Changing a minibinder against flagellar protein FlgE

The target is flagellar biosynthesis protein FlgE from a Gammaproteobacteria bacterium.

Target sequence: MAITPITGTALKGIQRGMQGIHRNAAEIASQGQAGTALPTKDAVRAMVELHQNTLMTTSSLTVFKAADQMIGSLLDIKA

Starting binder: LSLEVFRENKRLGKTLLKALKEVAKETRSPKIKRILLSNAKKLVASIKALIRYFRRLRIISEETEREALREVKEIEED

Every structure and outcome here is a computed prediction, with no binding measurement behind it.

The starting binder is the first template, meaning the best design so far. Its Asn9, in helix 1, grazes target Met47 and His51, while its Asn39, in helix 2, rests on target Met18. What does Asn9Gln + Asn39Ser do?

Result: Predicted binding is stronger, and this design becomes the template. Gln9 lies against target Leu50 and hydrogen bonds to target His51 and Thr54, while Ser39 keeps the methionine contact. Glutamine's extra carbon plausibly brings its amide within reach, though neither change is tested alone.

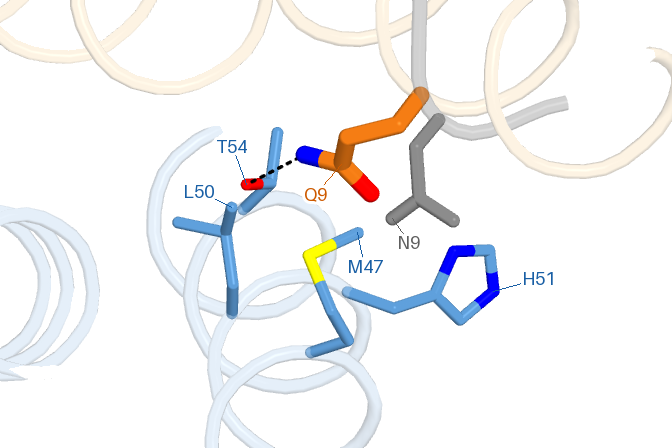
Asn9Gln near target Met47, Leu50, His51 and Thr54, with the old side chain gray, the new one orange and target residues blue. Here and below, any dashes link polar atoms that lie close in one sampled model; the text goes by what most predictions agree on, which may be fewer bonds.

Binder Val23 sits against target Leu61, Phe64 and Lys65, and Arg28, in a binder loop, brushes target Met1. How does Val23Tyr + Arg28Phe fare?

Result: The pair is computed to be highly unfavorable, so the template stays. Tyr23 gains a hydrogen bond to target Asp68 but leaves target Leu61, and Phe28 finds no lasting contact. The tyrosine ring may be too large for valine's place.

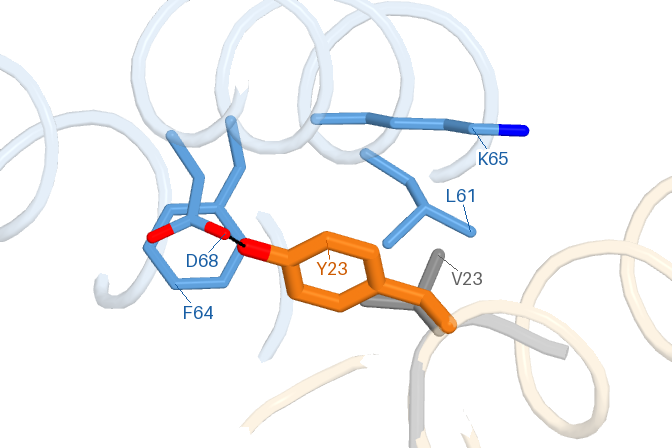
Val23Tyr with target Leu61, Phe64, Lys65 and Asp68.

What follows from Glu8Gln + Phe54Tyr, given that binder Glu8 skims target His51 and binder Phe54 leans on target Met47?

Result: Predicted binding is weaker, and both changes are dropped. Tyr54 keeps its contact, while Gln8 has no stable partner. Binder Gln9 trades its previous contacts for a hydrogen bond to the backbone of target Met47. An added hydroxyl may suit the nonpolar methionine poorly, but the cause is uncertain.

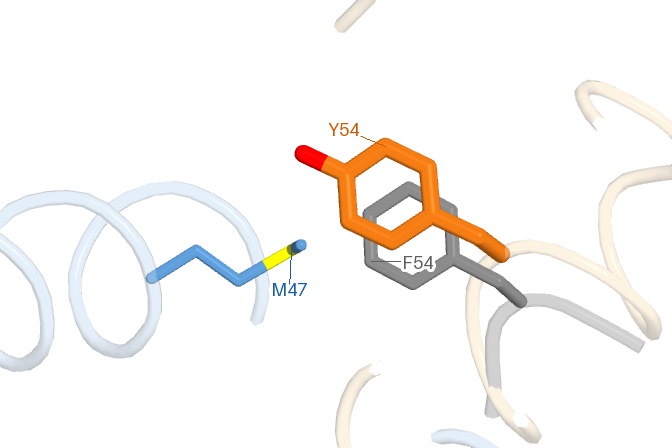
Phe54Tyr beside target Met47.

In helix 1, binder Leu16 meets target Thr57 and Thr58, and binder Ala19 just reaches target Leu61. What happens with Leu16Pro + Ala19Phe?

Result: Predicted binding is far weaker, and the design, which cannot be placed reliably on the target, is discarded. Proline lacks the backbone hydrogen that a helix needs and may distort helix 1, though crowding by phenylalanine could also contribute.

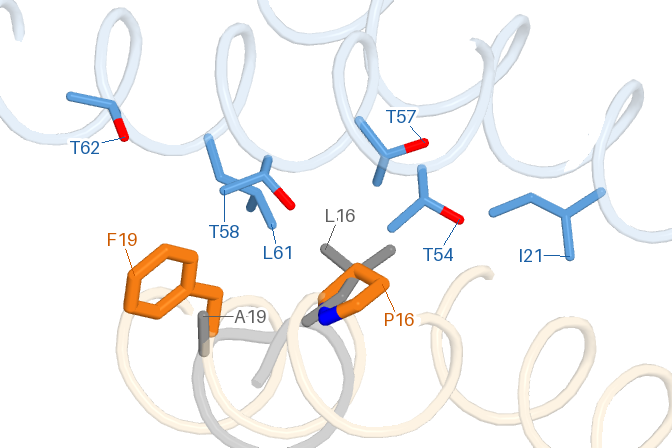
Leu16Pro + Ala19Phe near target Thr54, Thr57, Thr58 and Leu61.

Binder Ser29 lightly contacts target Met1 from a loop, and binder Ser39 lies on target Met18. Does Ser29Asp + Ser39Ala alter the prediction?

Result: Predicted binding is about the same, and the template is retained. Asp29 only grazes target Met1 and Ile3. Ala39 still meets target Met18, suggesting that the serine hydroxyl is dispensable.

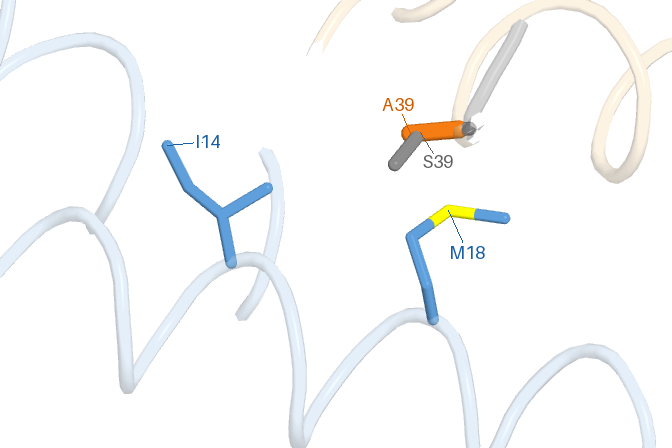
Ser39Ala with target Ile14 and Met18.

The binder's loop residue Thr27 has no regular target partner, whereas its Phe54 touches target Met47. How does Thr27Ile + Phe54Gln compare?

Result: This design is computed to be very unfavorable and is set aside. Ile27 reaches target Phe64 and Asp68, but Gln54 scarcely meets target Met47. Replacing a hydrophobic ring with a polar amide probably costs more than the loop gains.

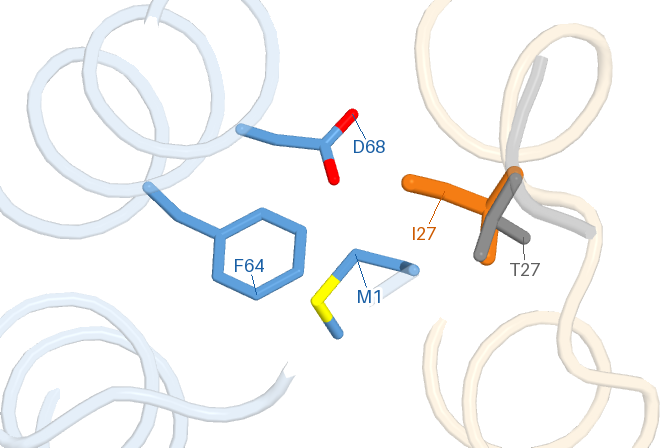
Thr27Ile with target Met1, Phe64 and Asp68.

Binder Leu1 rests on target Pro39 and Met47, while binder Gln9 touches target Leu50 and hydrogen bonds to target His51 and Thr54. What is the effect of Leu1Phe + Gln9Met?

Result: Binding is predicted to be weaker, so neither change is kept. Phe1 adds target Val44. Met9 lies against target Leu50 and His51 without the hydrogen bonds, which suggests that a polar tip serves this position better.

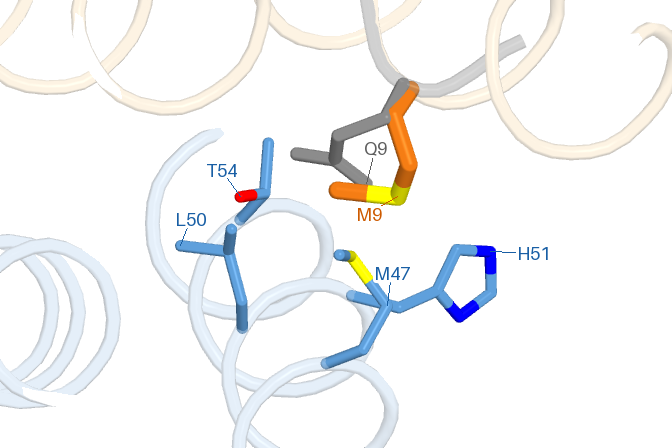
Gln9Met among target Met47, Leu50, His51 and Thr54.

In helix 2, binder Leu43 skirts target Met18 and Ile21, and binder Tyr53 spans target Ile28, Gln31 and Ala43. Where does Leu43Val + Tyr53Val lead?

Result: Predicted binding is much weaker, and the template stands. Val43 settles against target Met18. Val53 meets target Ile28 and Ala29 but loses target Gln31 and Ala43, probably because it is too short to bridge the surface that the ring covers.

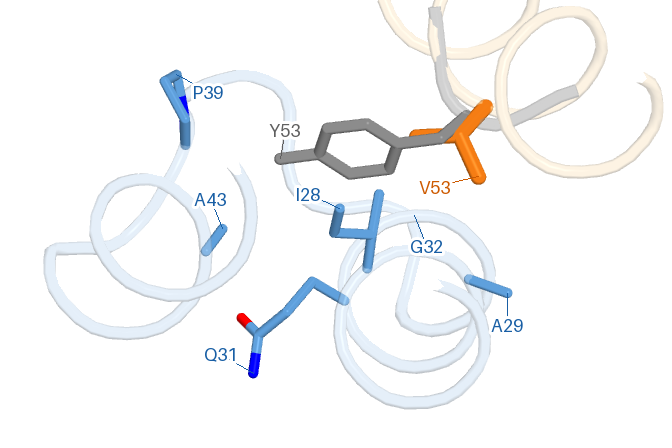
Tyr53Val near target Ile28, Ala29, Gln31 and Ala43.

What of Ala49Met + Phe54Leu, where binder Ala49 has marginal contact with target Ala25 and Ala29, and binder Phe54 sits on target Met47?

Result: The changes are computed to be strongly unfavorable and are dropped. Met49 covers target Ala25 and Ala26, but Leu54 loses steady contact with the target. Hydrophobicity alone may be insufficient at position 54 without the ring's reach.

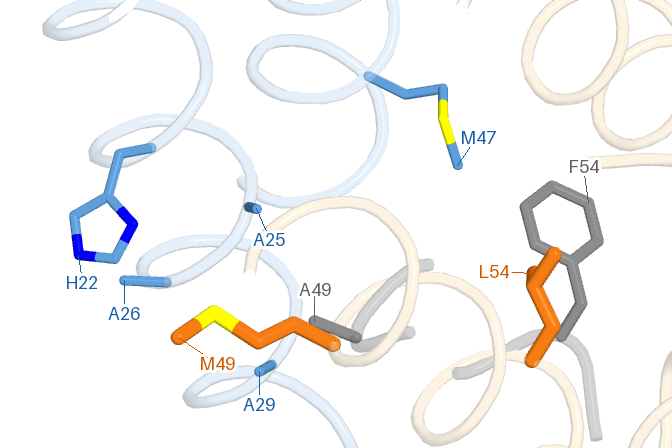
Ala49Met + Phe54Leu with target Ala25, Ala26, Ala29 and Met47.

Binder Leu16 lies across target Thr57 and Thr58, and binder Arg28 has only a glancing contact with target Met1. How does Leu16Tyr + Arg28Ile perform?

Result: Predicted binding is far weaker, leaving the template in place. No dependable bound arrangement emerges, so contacts cannot explain the loss. One possibility is that tyrosine is too bulky to fit against the threonines.

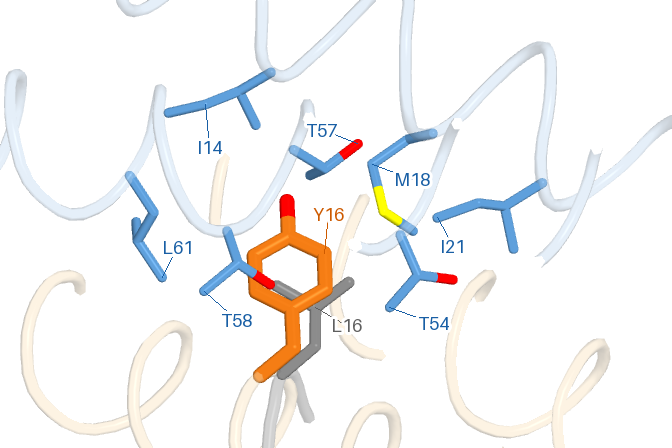
Leu16Tyr near target Met18, Ile21, Thr57, Thr58 and Leu61.

Binder Leu57 skims target residues Thr36 to Pro39, and binder Leu16 has the same threonine partners. What does Leu16His + Leu57Val give?

Result: This pair is computed to be highly unfavorable and is rejected. The binder's placement is again uncertain. Histidine's polar ring may substitute poorly for leucine, although Val57 could share the responsibility.

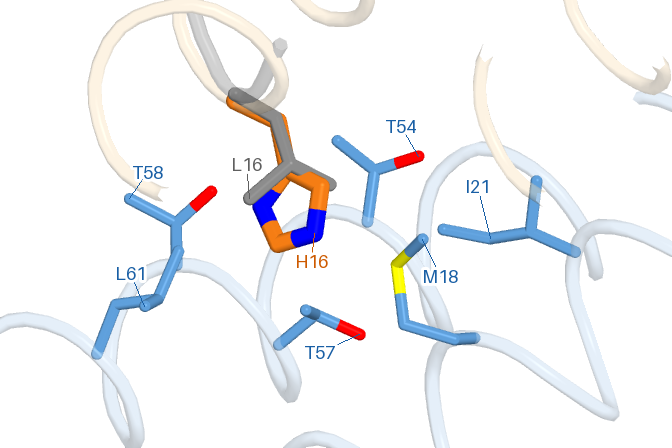
Leu16His near target Thr54, Thr57, Thr58 and Leu61.

In helix 2, binder Lys33 makes no persistent target contact, and binder Lys42 only brushes target Met18. What comes of Lys33Arg + Lys42Ile?

Result: The pair is computed to be favorable, and both changes join the template. Ile42 nestles against target Met18 and His22, while Arg33 still has no partner. Binder Arg56 loses its hydrogen bonds to the target backbone, and binder Tyr53 gains target Gly32. Nonpolar packing by Ile42 is a plausible benefit, though it is not isolated.

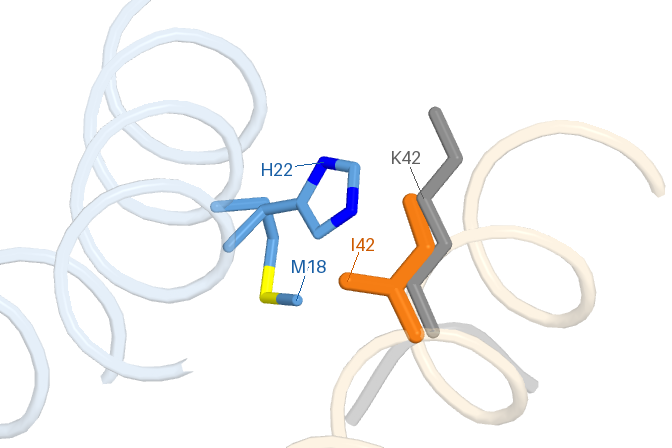
Lys42Ile beside target Met18 and His22.

Binder Leu20 presses on target Leu61, and binder Ser46 lightly touches target Ile21, His22 and Ala25. How does Leu20Lys + Ser46Thr compare with the new template?

Result: Predicted binding is much weaker, so the design is discarded. Lys20 adds target Met18, and Thr46 meets target Ile21, Ala25 and Leu50. However, binder Ile35, Leu36 and Leu50 lose target Leu11, Ile14 and Met47, respectively. A charge among nonpolar residues, or extra bulk at position 46, may displace helix 2.

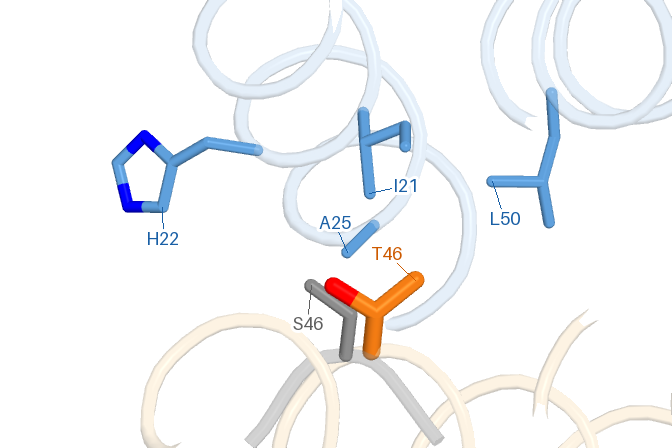
Ser46Thr with target Ile21, His22, Ala25 and Leu50.

With binder Leu12 against target Leu55, and binder Ile42 against target Met18 and His22, what does Leu12Ile + Ile42Val do?

Result: Predicted binding is essentially unchanged, and the template stays. Ile12 adds target His51 and Thr54, and Val42 keeps both partners, so similar aliphatic residues seem acceptable. Binder Gln9 switches to the backbone of target Met47, suggesting that its exact hydrogen bond partners can vary.

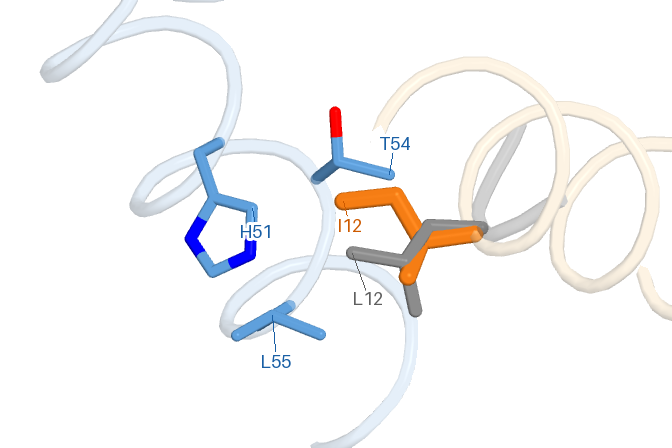
Leu12Ile with target His51, Thr54 and Leu55.

Binder Ile35 contacts target Leu11 and Gln15, while binder Leu16 covers target Thr57 and Thr58. What is predicted for Leu16Ser + Ile35Leu?

Result: The design is computed to be very unfavorable and is not kept. Its complex is too uncertain for contacts to be read, but small, polar serine may leave a gap where leucine sits.

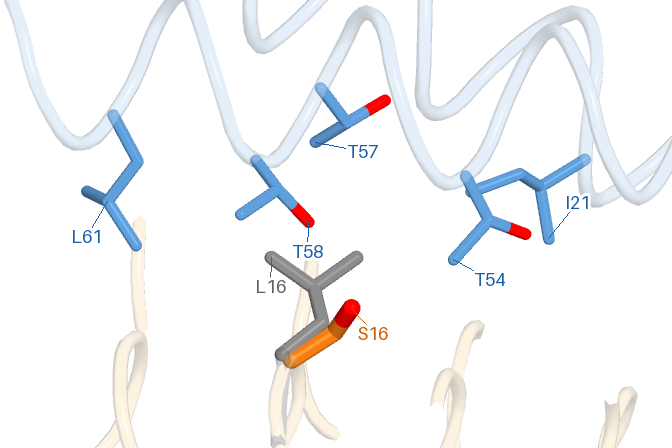
Leu16Ser, overlaid on the template's pose, near target Ile21, Thr54, Thr57, Thr58 and Leu61.

Binder Arg28 grazes target Met1, and binder Leu43 grazes target Met18 and Ile21. How does Arg28Leu + Leu43Glu turn out?

Result: The pair is computed to be roughly neutral and is not adopted. Both new residues keep the same faint contacts. These positions probably lie at the rim of the interface, where even a change of charge is tolerated.

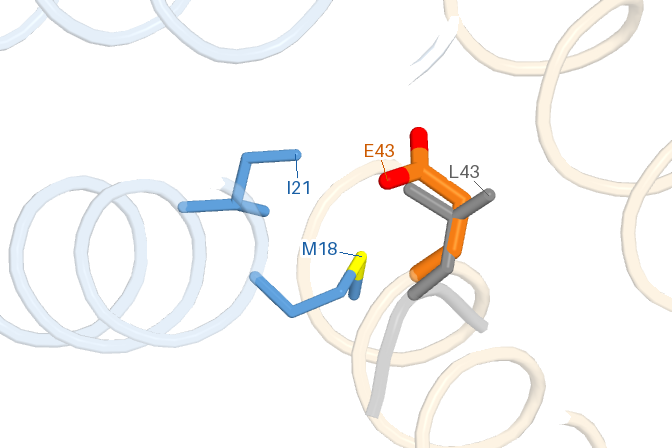
Leu43Glu beside target Met18 and Ile21.

Binder Leu12 meets target Leu55, and binder Val23 meets target Leu61, Phe64 and Lys65. What follows from Leu12Gln + Val23Ile?

Result: Predicted binding is weaker, and the template holds. Both positions keep their partners, and Gln12 adds a hydrogen bond to target His51. Binder Gln9 moves to the backbone of target Met47, a shift also seen without penalty. Lost hydrophobicity at position 12 or crowding at 23 may be responsible.

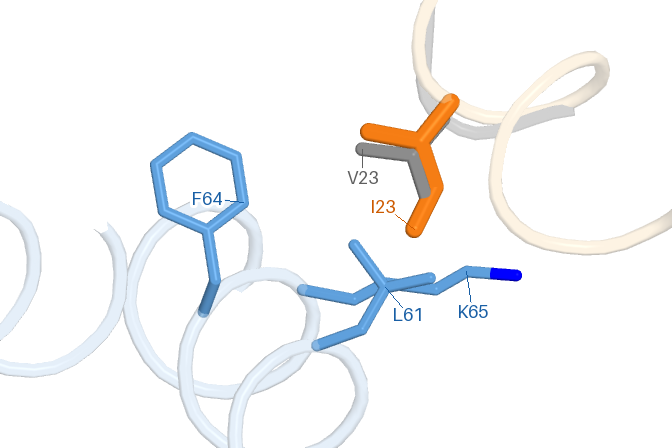
Val23Ile with target Leu61, Phe64 and Lys65.

Binder Ala19 is at the edge of target Leu61, and binder Ile35 touches target Leu11 and Gln15. What does Ala19Lys + Ile35Leu bring?

Result: Predicted binding is comparable, so the template remains. Lys19 lies along target Leu61, while Leu35 retains only target Gln15, and the gain and loss may cancel. This tolerance of Leu35 points to serine as the likelier problem in Leu16Ser + Ile35Leu.

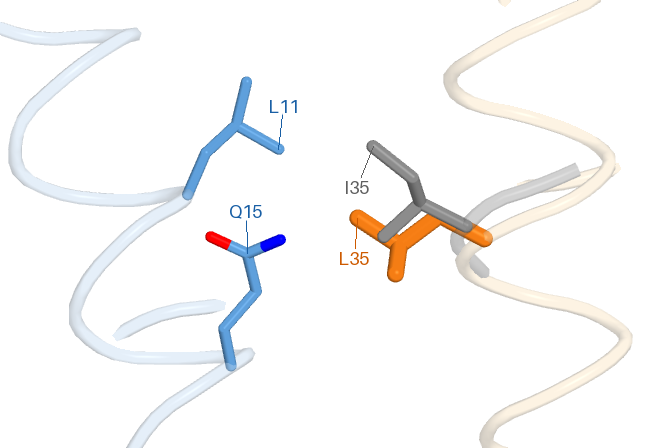
Ile35Leu beside target Leu11 and Gln15.

Neither binder Lys41, in helix 2, nor binder Lys73, in helix 3, consistently touches the target. How does Lys41Ala + Lys73Arg fare?

Result: There is no clear difference in predicted binding, and the changes are left out. Neither new residue engages the target, which probably explains the outcome.

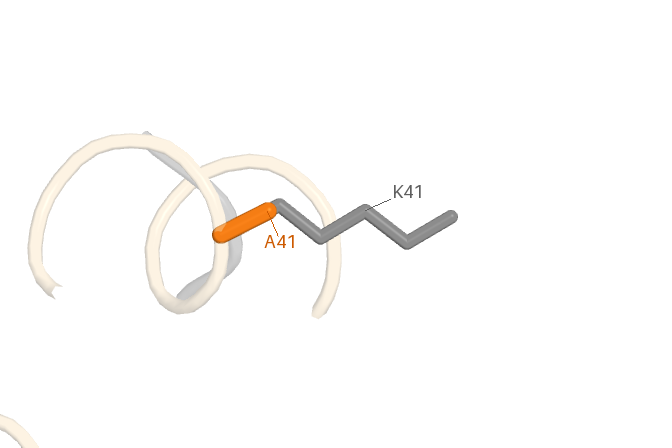
Lys41Ala, with no target residue near enough to draw.

The best design overall carries Asn9Gln + Lys33Arg + Asn39Ser + Lys42Ile. Its predicted binding is stronger than the starting binder's, and its interface is modelled with confidence.

Final binder: LSLEVFREQKRLGKTLLKALKEVAKETRSPKIRRILLSSAKILVASIKALIRYFRRLRIISEETEREALREVKEIEED

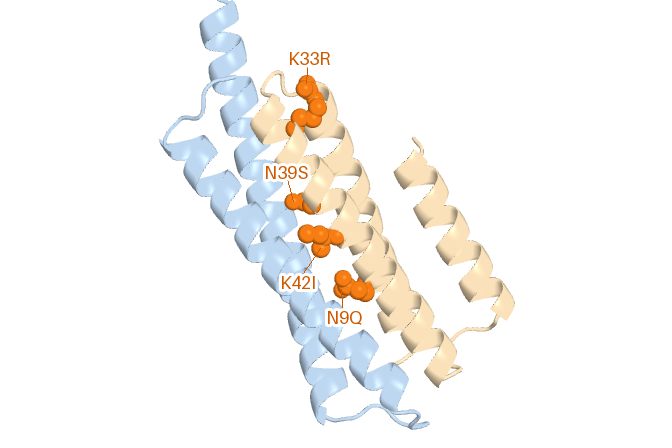
The final complex, with the target pale blue, the binder pale orange and side chains that differ from the start as orange spheres.

The predictions favor a largely nonpolar face across two binder helices, though paired changes make each position's role an inference. Helix 1 does best with a hydrogen-bonding glutamine at 9, an aliphatic residue at 12, leucine at 16 against target Thr57 and Thr58, and Leu20 and compact Val23 around target Leu61. On helix 2, they favor a small residue at 39 and isoleucine or valine at 42 beside target Met18, Tyr53 reaching from target Ile28 to Ala43, and Phe54 on target Met47. They disfavor replacing binder Leu16, putting charge at 20, enlarging 23 or removing the rings at 53 and 54, even when new contacts appear elsewhere.